A phenylalanine on a strand of the target, an Sm domain-containing protein from Triparma laevis, sits at the center of this site, touched by both CDR2 and CDR3 of a nanobody.

Target: MSELTEKKPESTEEPMKEDDTSLTPSKFLHTILGRPVSVSLSTSTEYKGILSCLDGYMNIAMEQCEEYEGGQLKSKFGDVFIRGNNVMYIATEKKMK

Starting nanobody: QVQLVESGGGSVQAGGSLRLSCAASGYTFSTHASGWFRQAPGKEREGVAALNPVFGRTYYADSVKGRFTVSLDNAKNTVYLQMNSLKPEDTALYYCAAEGGGDVVNALRGGYDYWGQGTQVTVSA

That phenylalanine is the target's F81; numbering is sequential along each chain. The complexes are models, and every binding outcome is a prediction drawn from them. Substitutions are always in the nanobody, and each design is compared with the running best, initially the starting sequence.

## Design 1: N52→R

Problem: N52 in CDR2 rests against the target's F81. If the running best acquires N52→R, which way does predicted binding move?

Solution: Downward, and no reliable pose emerges. A long, charged arginine may not fit beside the ring.

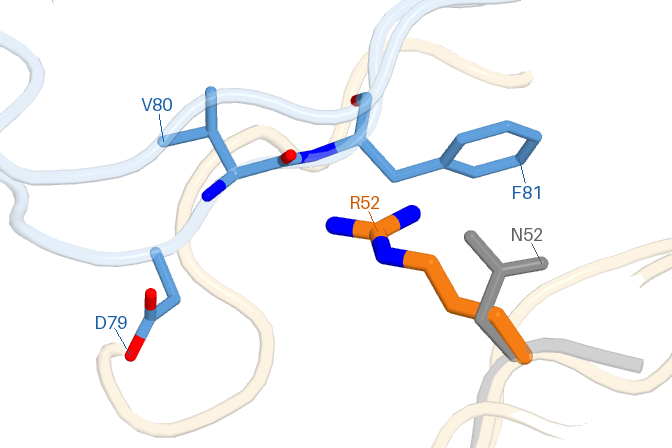
N52→R overlaid on the earlier pose near D79, V80 and F81, with the old side chain gray, the new one orange and target residues blue. In every panel, a dashed line is a polar contact in that particular model; the text goes by what most predictions agree on, which may be fewer bonds.

## Design 2: D103→A

Problem: D103 in CDR3 touches the target's L41, hydrogen-bonds to N86 and pairs backbones with R83. Is D103→A likely to strengthen binding?

Solution: Yes, in the prediction, and it becomes the running best. Alanine keeps the backbone bond and touches N86, losing the N86 hydrogen bond and L41 contact. Partly burying a carboxylate may have cost more than those contacts repaid.

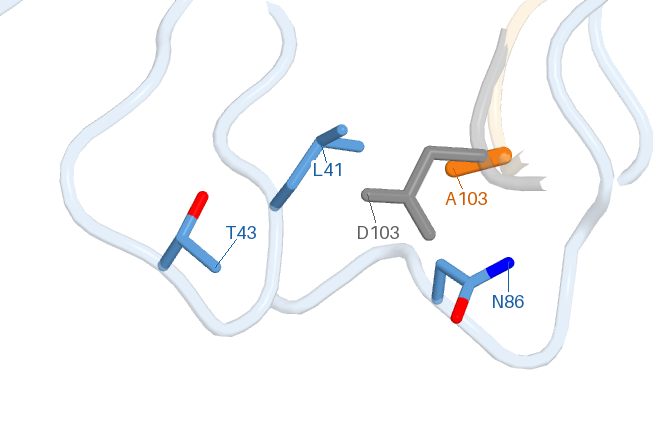
D103→A with the target's L41, T43 and N86.

## Design 3: E99→D

Problem: E99 in CDR3 lies against the target's F81 and R83, forming a salt bridge with the arginine. Weaker or stronger: the binder with E99→D?

Solution: Weaker, as modeled. Aspartate only grazes R83. It has the same charge but, one carbon shorter, apparently lacks the reach.

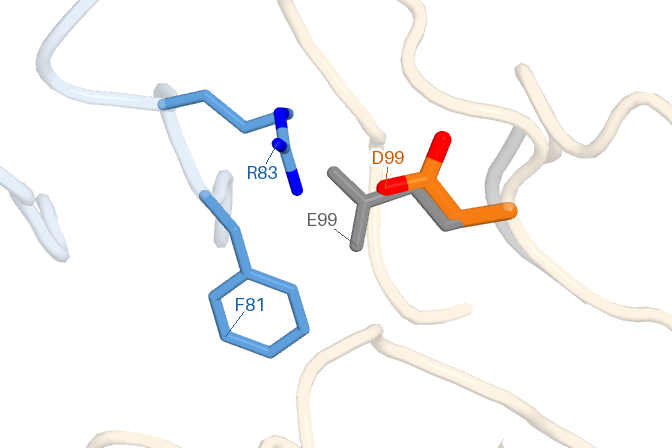
E99→D with the target's F81 and R83.

## Design 4: V104→L + V105→T

Problem: In CDR3, V104 nestles among the target's Y47, F77, V80 and I82, while V105 pairs backbones with F81. Is the V104→L + V105→T variant a weaker or stronger partner?

Solution: Much weaker in the prediction, with no dependable pose. Leucine may crowd the hydrophobic pocket, or threonine's hydroxyl may be poorly accommodated; their effects cannot be separated here.

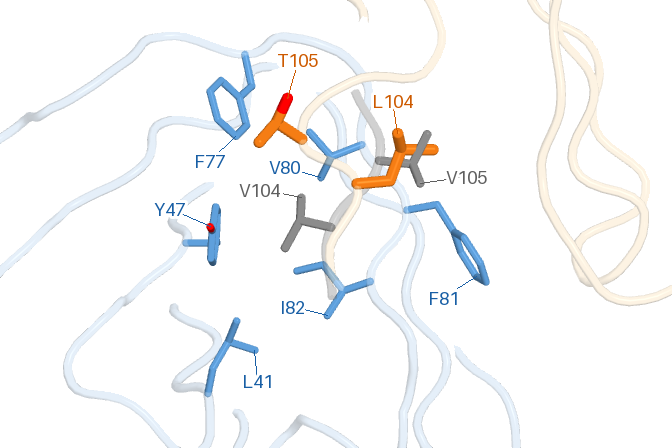
V104→L + V105→T overlaid on the earlier pose near the target's Y47, F77, V80, F81 and I82.

## Design 5: A107→I

Problem: A107 in CDR3 touches the target's loop residue D79 and bonds to its backbone. Is the A107→I variant a poorer binder than the running best?

Solution: No, it is predicted to be far better and becomes the running best. Isoleucine keeps both interactions and reaches V80, although the nanobody's N106 loses its hydrogen bond to the target's F77 backbone. A branched, nonpolar side chain probably buries more surface and steadies the backbone pairing.

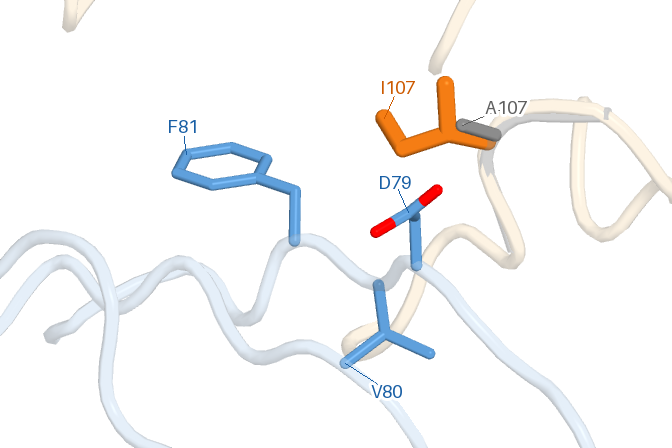
A107→I with the target's D79, V80 and F81.

## Design 6: Y59→K + V104→L

Problem: Y59 in CDR2 leans on the target's D79, and V104 occupies the hydrophobic pocket. With Y59→K + V104→L, which way would predicted binding move?

Solution: Downward. Lysine forms a salt bridge with D79, leucine touches the same residues as valine, and the nanobody's G102 gains a backbone hydrogen bond to the target's N86. These contacts do not explain the decline, and either substitution could be responsible.

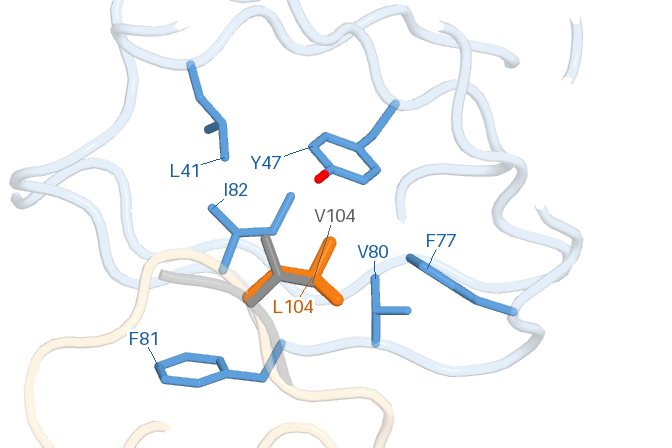
V104→L with the target's Y47, F77, V80 and I82.

## Design 7: Y59→E

Problem: The running best still has Y59 against the target's D79. Is Y59→E likely to strengthen binding?

Solution: No, it is predicted to weaken it greatly, even though the nanobody's N106 regains its bond to F77. Glutamate puts a negative charge beside D79, so repulsion probably compounds the loss of the aromatic ring.

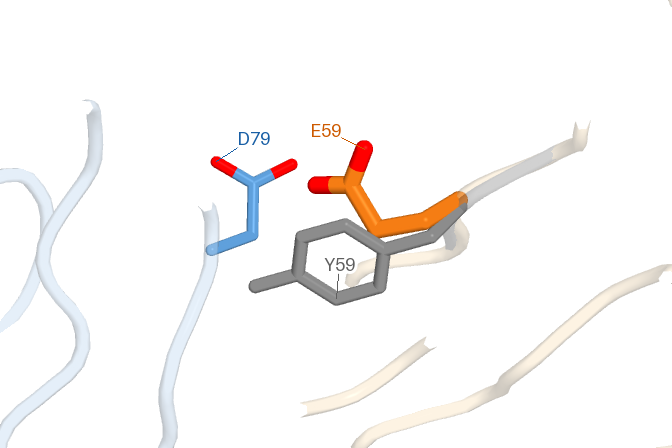
Y59→E near the target's D79, with the old binder overlaid on the new pose.

## Design 8: V105→P

Problem: V105 hydrogen-bonds to the target's F81, backbone to backbone. Weaker or stronger: the binder with V105→P?

Solution: Far weaker, by prediction. A backbone bond to F81 survives, and the nanobody's R57 gains a hydrogen bond to the target's S52. However, A103 loses its hold on R83 and N86, and V104 leaves I82. Proline, rigid and lacking an amide hydrogen, probably distorts this stretch of CDR3.

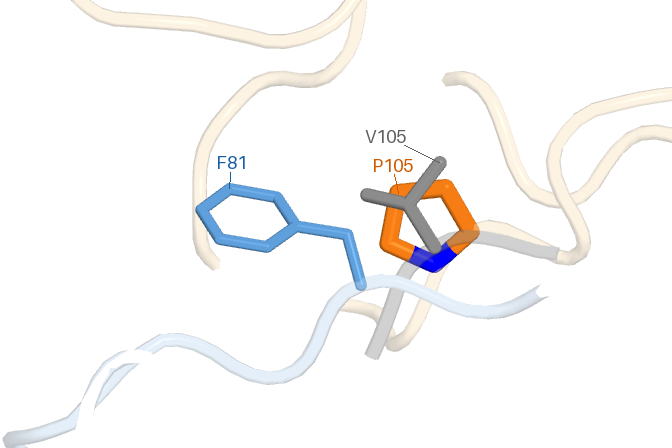
V105→P with the target's F81.

## Design 9: T31→N + N106→A

Problem: T31 in CDR1 makes a backbone hydrogen bond to the target's R83, and N106 in CDR3 touches F77. Is the T31→N + N106→A variant a weaker or stronger partner?

Solution: Stronger, the modeling suggests, and both substitutions join the running best. Both contacts persist, and the nanobody's R109 now also lies against F77. Trimming residue 106 may make room for it, but neither substitution is tested alone.

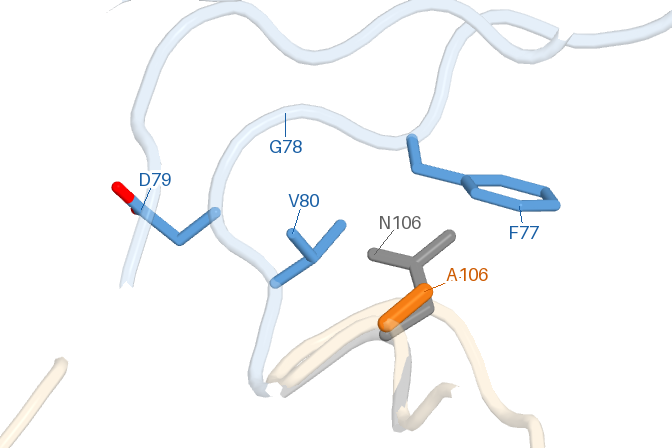
N106→A with the target's F77, G78, D79 and V80.

## Design 10: I107→S

Problem: I107 covers the target's D79 and V80 and pairs backbones with D79. Is the I107→S variant a poorer binder than the running best?

Solution: Yes, it is predicted to be much poorer, and the model finds no convincing pose. Small, polar serine presumably gives up the nonpolar bulk that secures this end of the pairing.

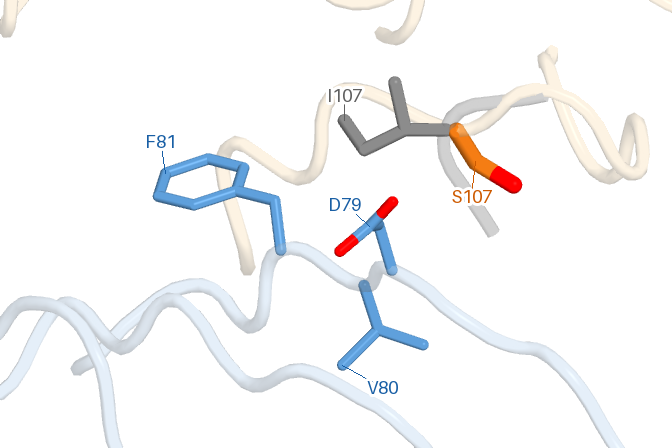
I107→S overlaid on the earlier pose near the target's D79, V80 and F81.

## Design 11: R109→Q

Problem: R109 in CDR3 hydrogen-bonds to the target's K76 backbone and lies against F77. With R109→Q, which way would predicted binding move?

Solution: Probably nowhere, so arginine stays. Glutamine keeps both interactions and adds a bond to the F77 backbone. A positive charge seems unnecessary here.

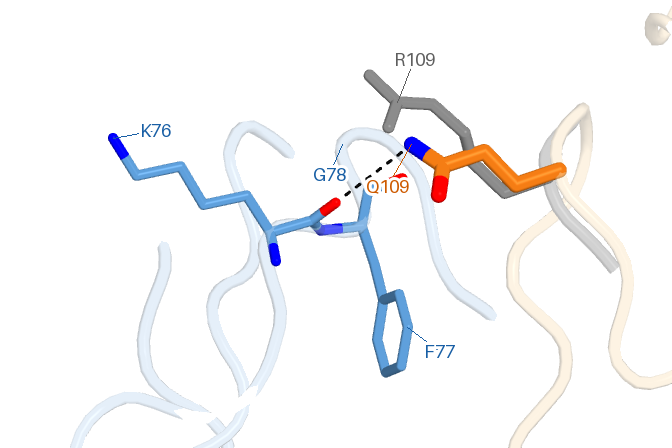
R109→Q with the target's K76, F77 and G78.

## Design 12: F55→H

Problem: F55 in CDR2 fills a patch formed by the target's C53, L54, D55, N59, I60, A61 and F81. Is F55→H likely to strengthen binding?

Solution: No, predicted binding weakens. Histidine hydrogen-bonds to the N59 backbone but loses L54 and D55, while the nanobody's R109 slips off F77. The smaller, more polar ring probably fills the patch less well.

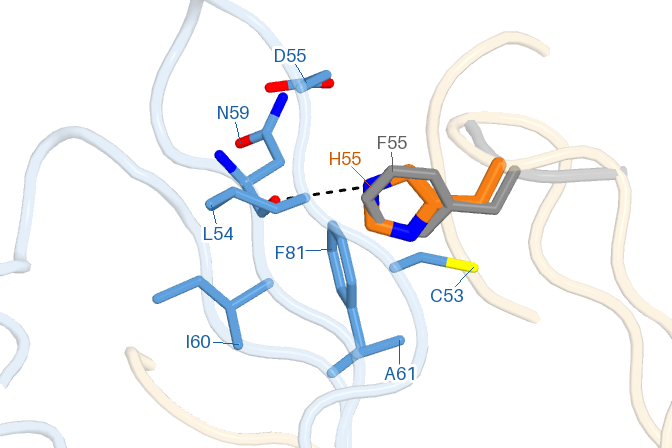
F55→H with the target's C53, L54, D55, N59, I60, A61 and F81.

## Design 13: I107→V

Problem: I107 still contacts the target's D79 and V80. Weaker or stronger: the binder with I107→V?

Solution: Neither, as modeled, and isoleucine stays. Valine keeps the D79 interactions without reaching V80. Considering alanine and serine too, branched nonpolar character seems to matter more than that particular contact.

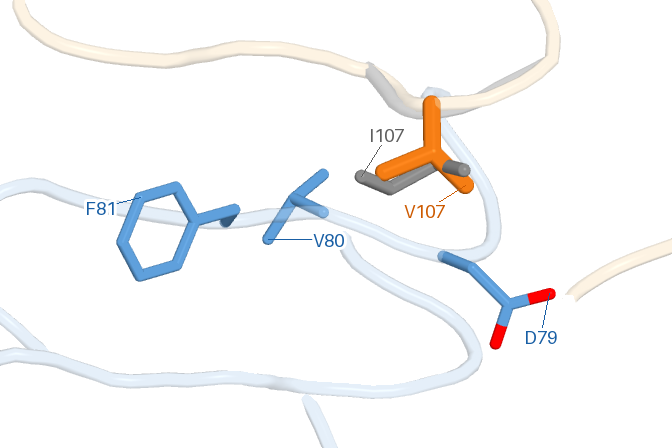
I107→V with the target's D79, V80 and F81.

## Design 14: A33→I

Problem: A33 in CDR1 just brushes the target's F81. Is the A33→I variant a weaker or stronger partner?

Solution: Apparently neither in the prediction, so alanine stays. Isoleucine settles against F81, but the nanobody's N52 and E99 lose contact with that ring, and V104 loses V80. The added bulk seems merely to trade contacts.

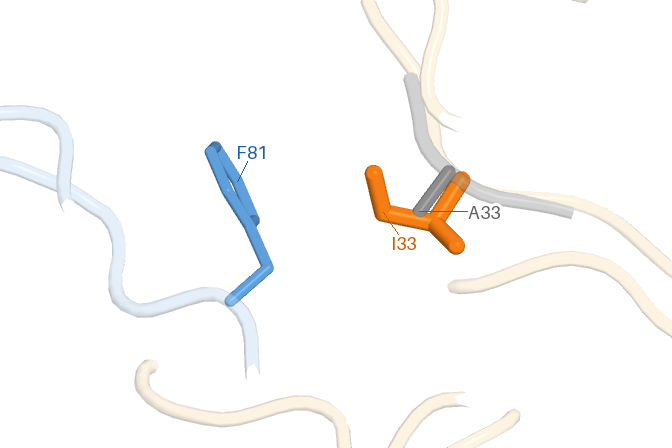
A33→I with the target's F81.

## Design 15: N31→S

Problem: N31 bonds through its backbone to the target's R83. Is the N31→S variant a poorer binder than the running best?

Solution: No, it is predicted to be equivalent, and asparagine stays. Serine keeps the bond, which plausibly depends little on the side chain.

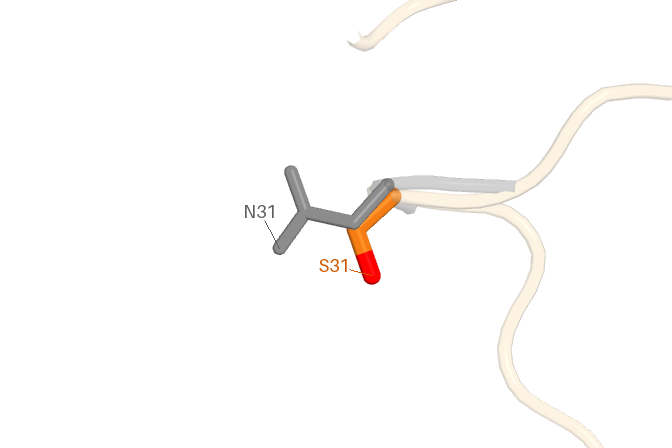
N31→S, with no target residue close enough to be drawn.

## Design 16: V105→L

Problem: V105 still pairs backbones with the target's F81. With V105→L, which way would predicted binding move?

Solution: It stays about flat, and valine is kept. The backbone bond holds, though neighboring V104 loses the target's V80. Leucine, unlike proline, probably preserves the backbone shape needed here.

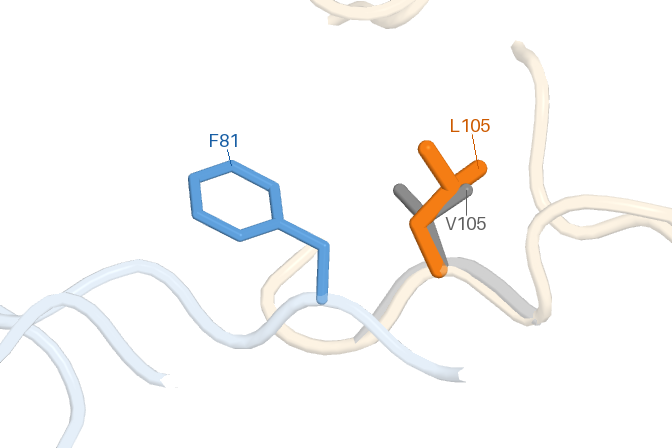
V105→L with the target's F81.

## What the target wants

The best design overall is design 9, carrying T31→N + D103→A + N106→A + A107→I. It is predicted to bind far better than the start, with a confidently modeled interface.

Final nanobody: QVQLVESGGGSVQAGGSLRLSCAASGYTFSNHASGWFRQAPGKEREGVAALNPVFGRTYYADSVKGRFTVSLDNAKNTVYLQMNSLKPEDTALYYCAAEGGGAVVAILRGGYDYWGQGTQVTVSA

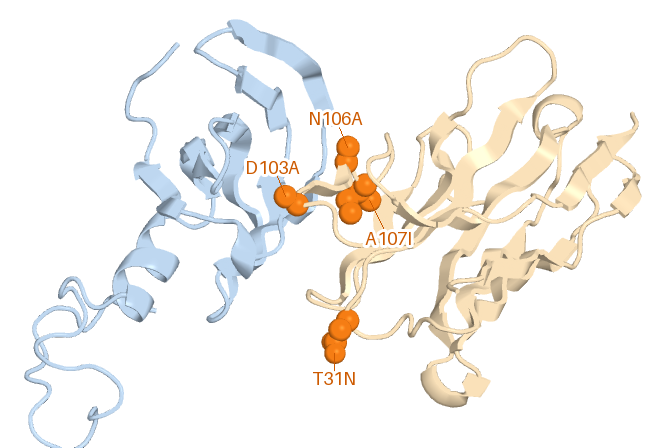
The final complex, target pale blue and nanobody pale orange, with side chains that differ from the start as orange spheres.

The predictions favor a CDR3 that runs along the target's strand, with nanobody residues 103, 105 and 107 pairing backbones with R83, F81 and D79. They prefer alanine to aspartate at 103, valine or leucine at 105, and branched, nonpolar isoleucine or valine at 107. Valine remains the safer choice for 104, in the pocket of Y47, V80 and I82, although leucine is tried only in combinations.

Around this core, they favor the nanobody's F55 in the patch beside the target's F81, Y59 against D79, and E99 with enough reach for R83. Nanobody positions 31, 33 and 109 tolerate the alternatives tried, and alanine at 106 is supported only together with N31.

In the nanobody, the predictions argue against arginine at 52, histidine at 55, negative charge at 59, a shortened acid at 99, proline at 105 and serine at 107. A new hydrogen bond or salt bridge does not by itself promise better predicted binding.